The target is the MbtH protein from Pseudomonadota.

Target sequence: MAGDYKVTVEELPNGKWACFLHLPGKDQPFDLGKQFKSEDRAELWLNVSEATTAIDMVLAKHRAELAK

Starting nanobody, numbered sequentially along its chain: QLQLVESGGGLVQPGGSLRLSCEASGFISSIKTSGWYRQAPGKQRELVANITRGGTTLYADSVKGRFTISRDNAKNTVYLQMNSLRPEDTAIYYCAKNAEFTVGSRGLLADYWGKGTPVTVSS

Backbone model:
Amino acid sequence: MAGDYKVTVEELPNGKWACFLHLPGKDQPFDLGKQFKSEDRAELWLNVSEATTAIDMVLAKHRAELAK
Amino acid sequence: QLQLVESGGGLVQPGGSLRLSCEASGFISSIKTSGWYRQAPGKQRELVANITRGGTTLYADSVKGRFTISRDNAKNTVYLQMNSLRPEDTAIYYCAKNAEFTVGSRGLLADYWGKGTPVTVSS
Repeated sequence: MAGDYKVTVEELPNGKWACFLHLPGKDQPFDLGKQFKSEDRAELWLNVSEATTAIDMVLAKHRAELAK
Repeated sequence: QLQLVESGGGLVQPGGSLRLSCEASGFISSIKTSGWYRQAPGKQRELVANITRGGTTLYADSVKGRFTISRDNAKNTVYLQMNSLRPEDTAIYYCAKNAEFTVGSRGLLADYWGKGTPVTVSS
């Protein structure tokens, strides 16, 4: 089933915006590690290769944890 | 459901201009980003230009200052004005739109893609 994981763009208490990867079996989503001045800038970042790299790193750690 | 149709590609000499159009048909109230991607033979598909619902734009460094993304909401159309074209701009250009940010087996994927319009820049 393609698209099992979702990324959300959320406003932080400090007024900046961040991207979060939601994984099955985790209570908290993973912060993808960058903050932006606006929702629009976070959304644009998700379409660039840096975001793909960040997502792949989180998924690799998640898969390794499940194998234990 | 949304269908995207690109037009405006063709053969042009270096230094020339082209204007690509991406007409959307169907109902969409939740699109967050619209953009243009390109893929040259033997290379990976790359982002060229993107625009959010709020109008914020982003361009690849290789096209900044030469290409302009714009939209006409009354016509459900997104444009890419390409000026000062170079042979390195030769590629198939694809329109894509995102409503959600869903991770598939190959990373984050645009929700809707056109079939592409070829652009050749050659003497």

All structures and binding effects described here are predictions, and none is an experimental finding.

The first design changes Leu58 to Phe in the binder's CDR2, and predicted affinity is much lower. Leu58 rests against target Leu44 and Val48, whereas the mutant cannot be placed reliably. This hydrophobic patch may be a poor fit for a rigid ring.

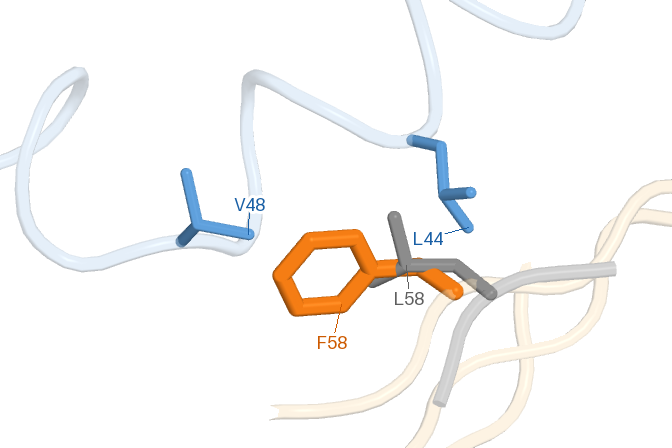
Leu58 to Phe beside target Leu44 and Val48, with the old side chain gray, the new one orange and target residues blue. Each close-up shows one of several predicted models, with close polar atoms joined by dashes; the text goes by what most predictions agree on, which may be fewer bonds.

Combining Thr57 to Asn with Leu58 to Phe in CDR2 gives a design that underperforms the start in silico. Thr57 only grazes target Leu44, and the mutant's binding mode is uncertain. The loss is smaller than with Phe58 alone, but no contact explains why.

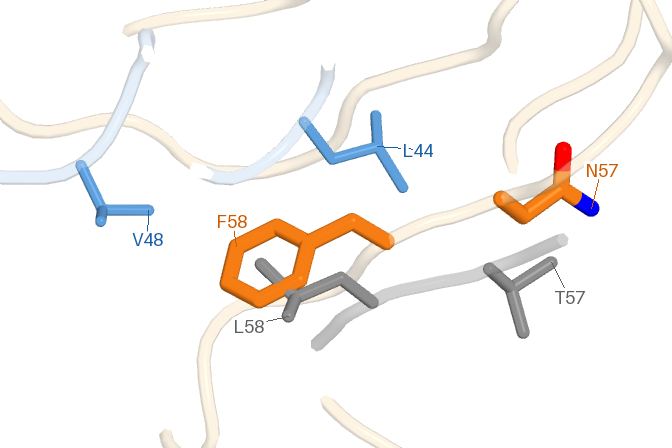
Leu58 to Phe and Thr57 to Asn, with target Leu44 and Val48.

Thr56 to Phe, also in CDR2, has a strongly negative predicted effect. Threonine hydrogen-bonds to target Asp40 and lies against both Asp40 and Leu44. No dependable complex emerges with phenylalanine, plausibly because it adds bulk while removing the hydroxyl that suits the carboxylate.

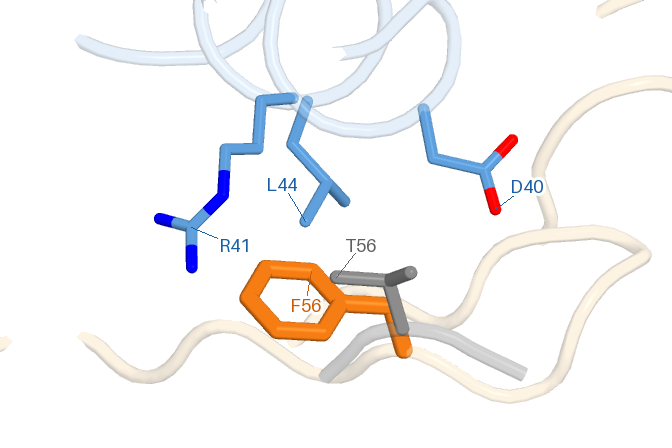
Thr56 to Phe, with target Asp40, Arg41 and Leu44.

With Thr57 to Gln in CDR2 and Glu100 to Ser in CDR3, predicted affinity is lower. Serine cannot reproduce the salt bridge from Glu100 to target Lys6. That seems costlier than altering the peripheral Thr57, but the mutations are not separated and the resulting structure is uncertain.

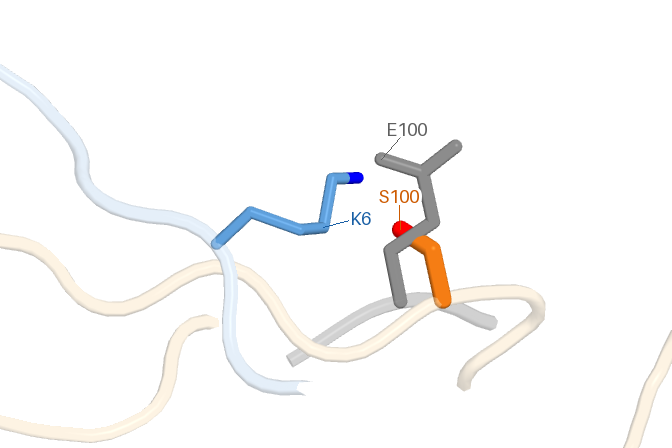
Glu100 to Ser, with target Lys6.

In CDR1, Thr33 to Asn underperforms by a wide margin in silico. Thr33 touches target Glu43 and hydrogen-bonds to Asn47, while the mutant finds no convincing placement. Since asparagine can also form hydrogen bonds, the difficulty is probably geometric.

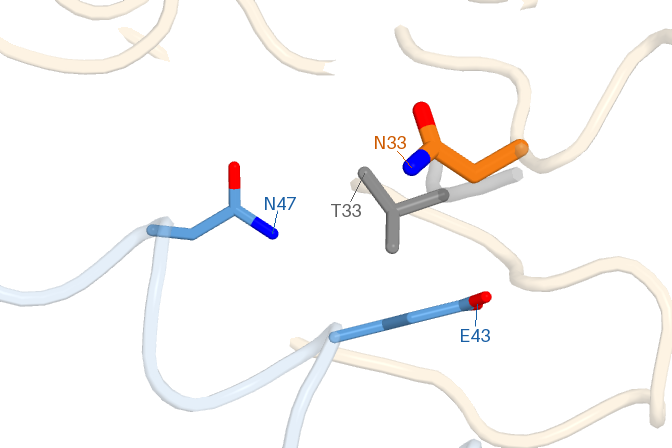
Thr33 to Asn, with target Glu43 and Asn47.

Lys32 to Asp in CDR1 and Asn50 to Leu in CDR2 together have a negative predicted effect. Lys32 lies against target Glu43, and Asn50 against target Leu44. Aspartate could be repelled by the glutamate, but without a trustworthy mutant structure or single mutations, the cause remains open.

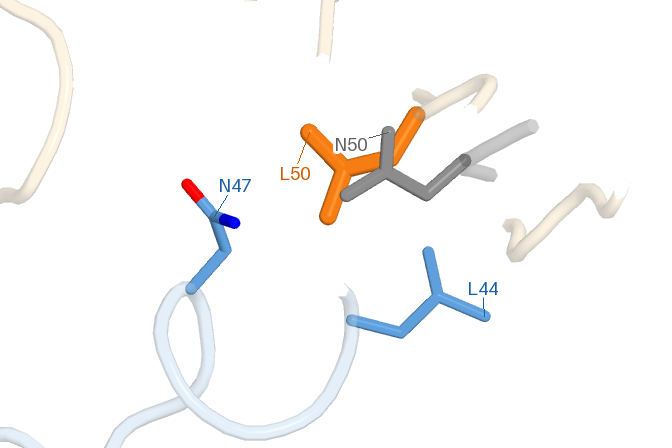
Asn50 to Leu, with target Leu44 and Asn47.

Changing Leu58 to Ile in CDR2 lowers predicted affinity. The packing against target Leu44 and Val48 can no longer be modelled with confidence. As both isoleucine and phenylalanine fall short, leucine's shape appears to matter beyond its hydrophobicity.

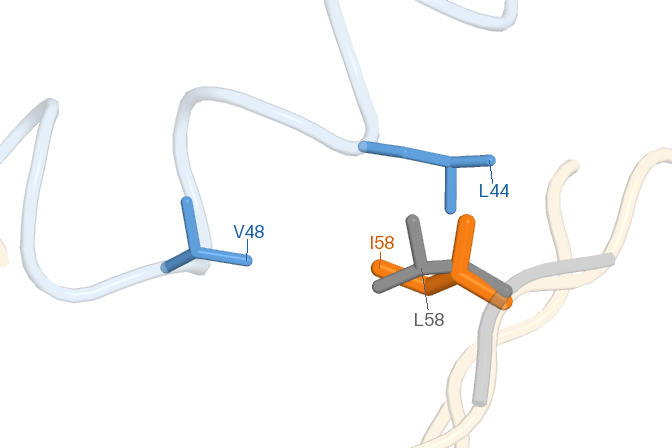
Leu58 to Ile, with target Leu44 and Val48.

For Phe101 to Ser in CDR3, predicted affinity is far lower. Phe101 pairs its backbone with target Val7 and nestles among Val7, Glu43 and Leu46, spanning a strand and a helix. The serine mutant has no well-defined position, suggesting that the large nonpolar ring anchors the loop.

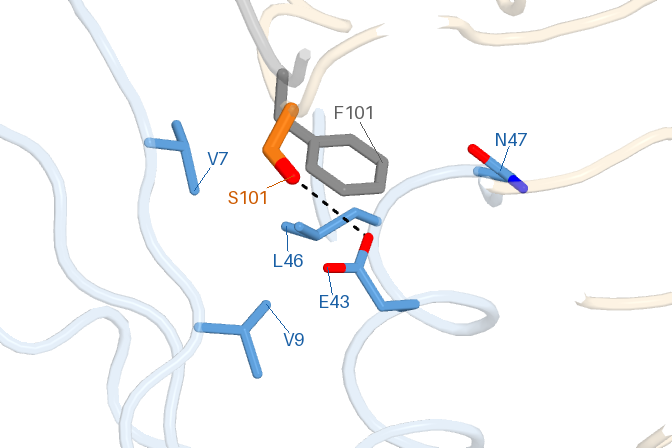
Phe101 to Ser, with target Val7, Val9, Glu43, Leu46 and Asn47.

The CDR3 mutation Leu108 to Asp underperforms heavily in silico. Leu108 makes a hydrophobic contact with target Leu46, where a carboxylate would probably be costly to bury. The mutant yields no reliable complex, and the start remains the working design.

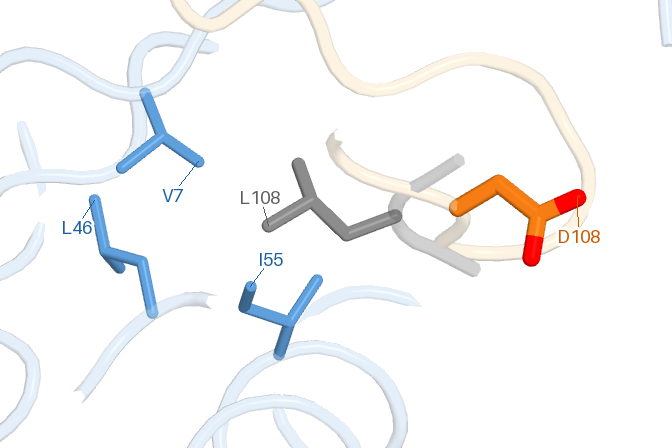
Leu108 to Asp, with target Val7, Leu46 and Ile55.

With Thr33 to Gln in CDR1, predicted affinity is higher. Glutamine preserves threonine's contacts with target Glu43 and Asn47 and adds a hydrogen bond to the Glu43 backbone. Being one methylene longer than asparagine may give its amide the necessary reach. Elsewhere, binder Phe101 gains contact with target Val9, and binder Val103 with target Val7, while binder Lys32 and Asn98 release target Glu43 and Asn47, respectively. This becomes the working design.

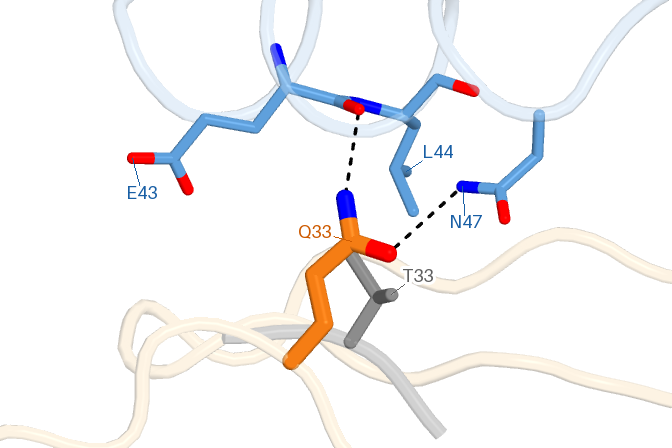
Thr33 to Gln, with target Glu43, Leu44 and Asn47.

A design with Gly54 to His and Thr57 to Pro, both in CDR2, outperforms the working design in silico. Where glycine only skims target Asp40, histidine lies against it and forms a hydrogen bond. Pro57, like threonine, hardly meets target Leu44. Binder Arg53 gains a salt bridge to target Glu39, although binder Gln33 and Asn50 lose their packing against target Glu43 and Leu44, respectively. Histidine offers the more visible explanation, but proline might stiffen the loop, so neither can take sole credit. Both are carried forward.

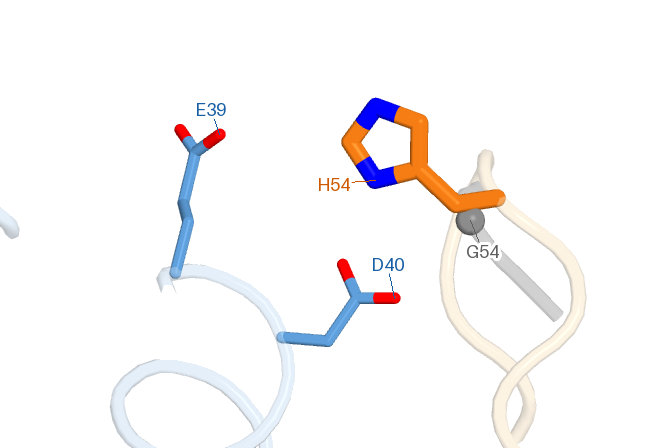
Gly54 to His, with target Glu39 and Asp40.

The predicted effect of Leu108 to Gly in CDR3 is negative. Glycine makes no lasting target contact, and binder Leu109 takes over at target Leu46. Target Asn47 regains its hydrogen bond to binder Asn98 but loses contact with binder Leu47, Asn50 and Leu58. The neighbouring leucine is apparently an incomplete substitute.

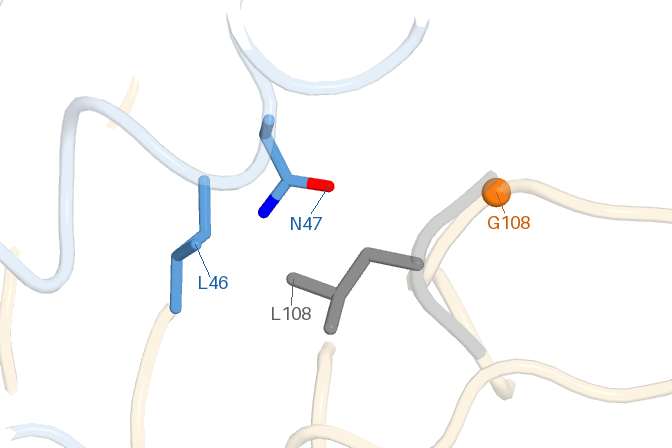
Leu108 to Gly, with target Leu46 and Asn47.

Gly104 to Ser, also in CDR3, has a positive predicted effect. Glycine brushes target Gly3 and Asp4, and serine extends this faint contact to target Ile55 and Leu59. These contacts do not explain the gain, though reduced loop flexibility might. Ser104 joins the working design.

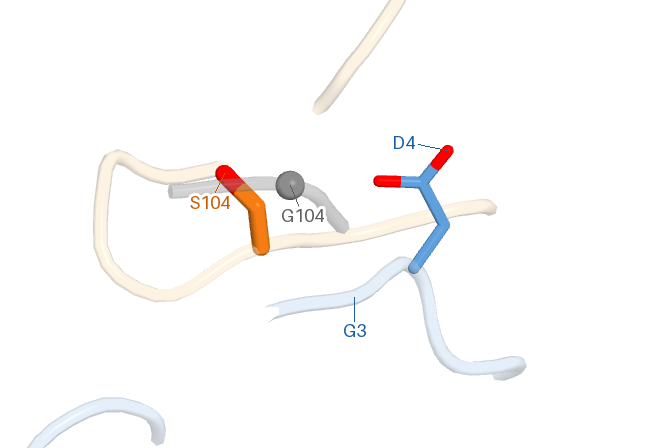
Gly104 to Ser, with target Gly3 and Asp4.

When Thr52 to Val in CDR2 accompanies Gly107 to Leu in CDR3, predicted affinity is much lower. Valine still touches target Asp40 and Leu44 and reaches Glu43, but lacks threonine's hydrogen bond to Asp40. Leu107, like glycine, scarcely meets the target's own Thr52. Binder Ser104, Arg106 and Leu108 gain contacts, yet binder Gln33 loses its bond to the target Glu43 backbone, and binder Leu47 and Phe101 lose some packing. The missing hydroxyl is a plausible cause, although Leu107 could also distort CDR3.

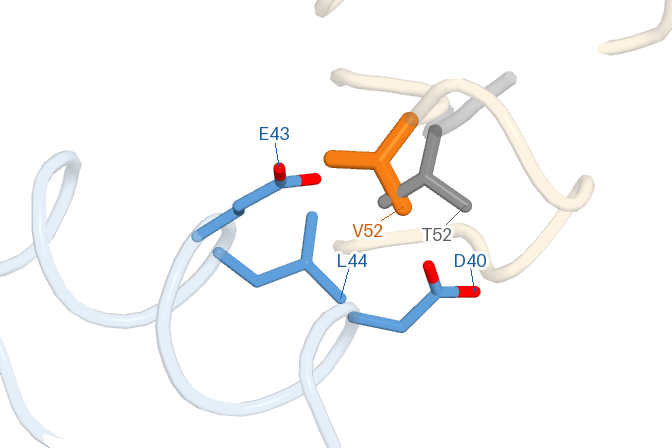
Thr52 to Val, with target Asp40, Glu43 and Leu44.

Leu108 to Tyr in CDR3 greatly underperforms the working design in silico. Tyrosine holds no stable target contact, again leaving target Leu46 to binder Leu109. Binder Leu47 and Leu58 part from target Asn47, and binder Phe101 from target Val9. Taken with aspartate and glycine, this suggests that position 108 needs a medium-sized aliphatic side chain.

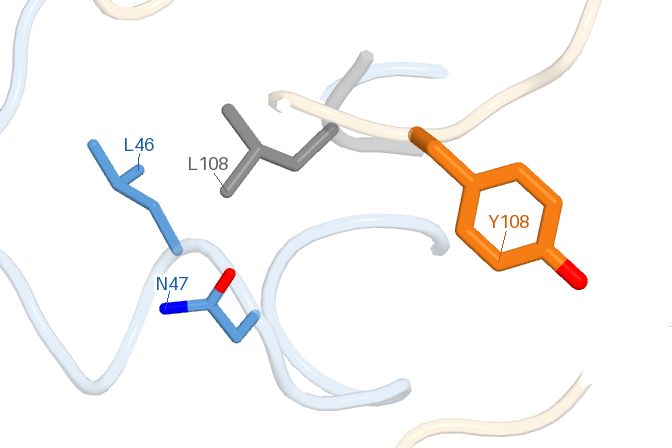
Leu108 to Tyr, with target Leu46 and Asn47.

Arg53 to Gly in CDR2 with Thr102 to Gly in CDR3 leaves predicted affinity essentially unchanged. Arginine's salt bridges to target Glu39 and Glu43 disappear, as do threonine's contact with target Asp4 and hydrogen bond to Lys6. Gly102 only skirts the target's N-terminus, but binder Val103 gains a backbone hydrogen bond with target Asp4, binder Glu100 reaches target Met1, and binder Leu109 shifts from target Asp4 to Ala2. These gains may offset the losses, or the lost contacts may contribute little. Neither mutation is kept.

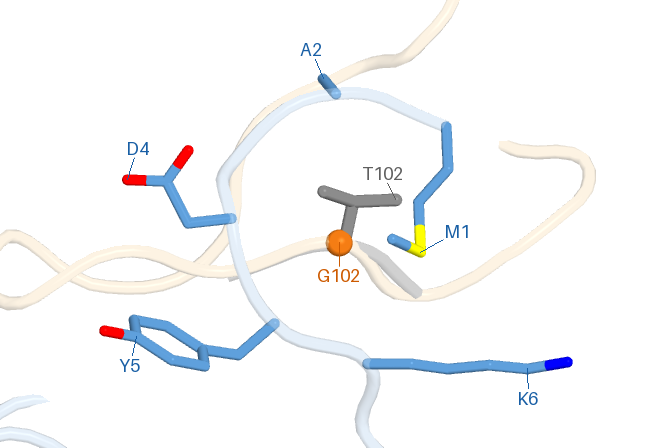
Thr102 to Gly, with target Met1, Ala2, Asp4, Tyr5 and Lys6.

The best design in the series carries Thr33 to Gln, Gly54 to His, Thr57 to Pro and Gly104 to Ser. Its predicted affinity is much higher than that of the start, and its interface is modelled with confidence.

Final sequence: QLQLVESGGGLVQPGGSLRLSCEASGFISSIKQSGWYRQAPGKQRELVANITRHGTPLYADSVKGRFTISRDNAKNTVYLQMNSLRPEDTAIYYCAKNAEFTVSSRGLLADYWGKGTPVTVSS

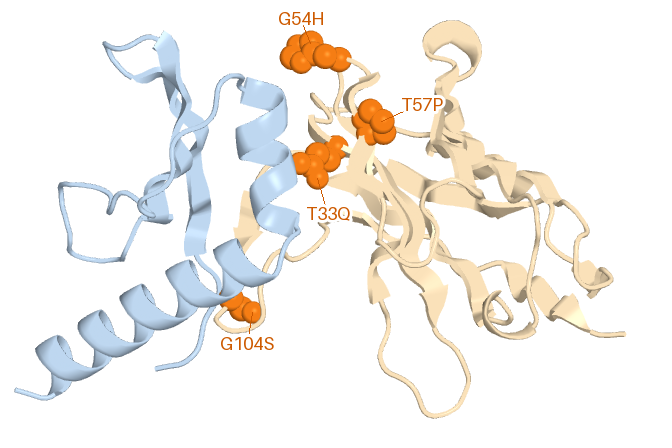
The final complex, with the target pale blue, the binder pale orange and side chains that differ from the start as orange spheres.

Along the target's helical face from Glu39 to Asn47, the predictions favor well-placed polar groups. Binder Thr52, His54 and Thr56 hydrogen-bond to target Asp40, while a long amide side chain at binder position 33 links the target's Glu43 backbone and Asn47.

They also favor closely fitted nonpolar side chains: binder Leu58 against target Leu44, binder Leu108 against target Leu46, and binder Phe101 between the target's strand and helix. Binder Phe101 and Val103 pair their backbones with that strand, and the salt bridge from binder Glu100 to target Lys6 seems worth keeping. Serine is preferred over glycine at binder position 104, whereas Arg53 and Thr102 can be replaced together at little predicted cost.

The binder changes to avoid, by these predictions, are Asn at 33, Phe at 56, Phe or Ile at 58, Ser at 101, and Asp, Gly or Tyr at 108, along with, less certainly, removal of the hydroxyl at 52.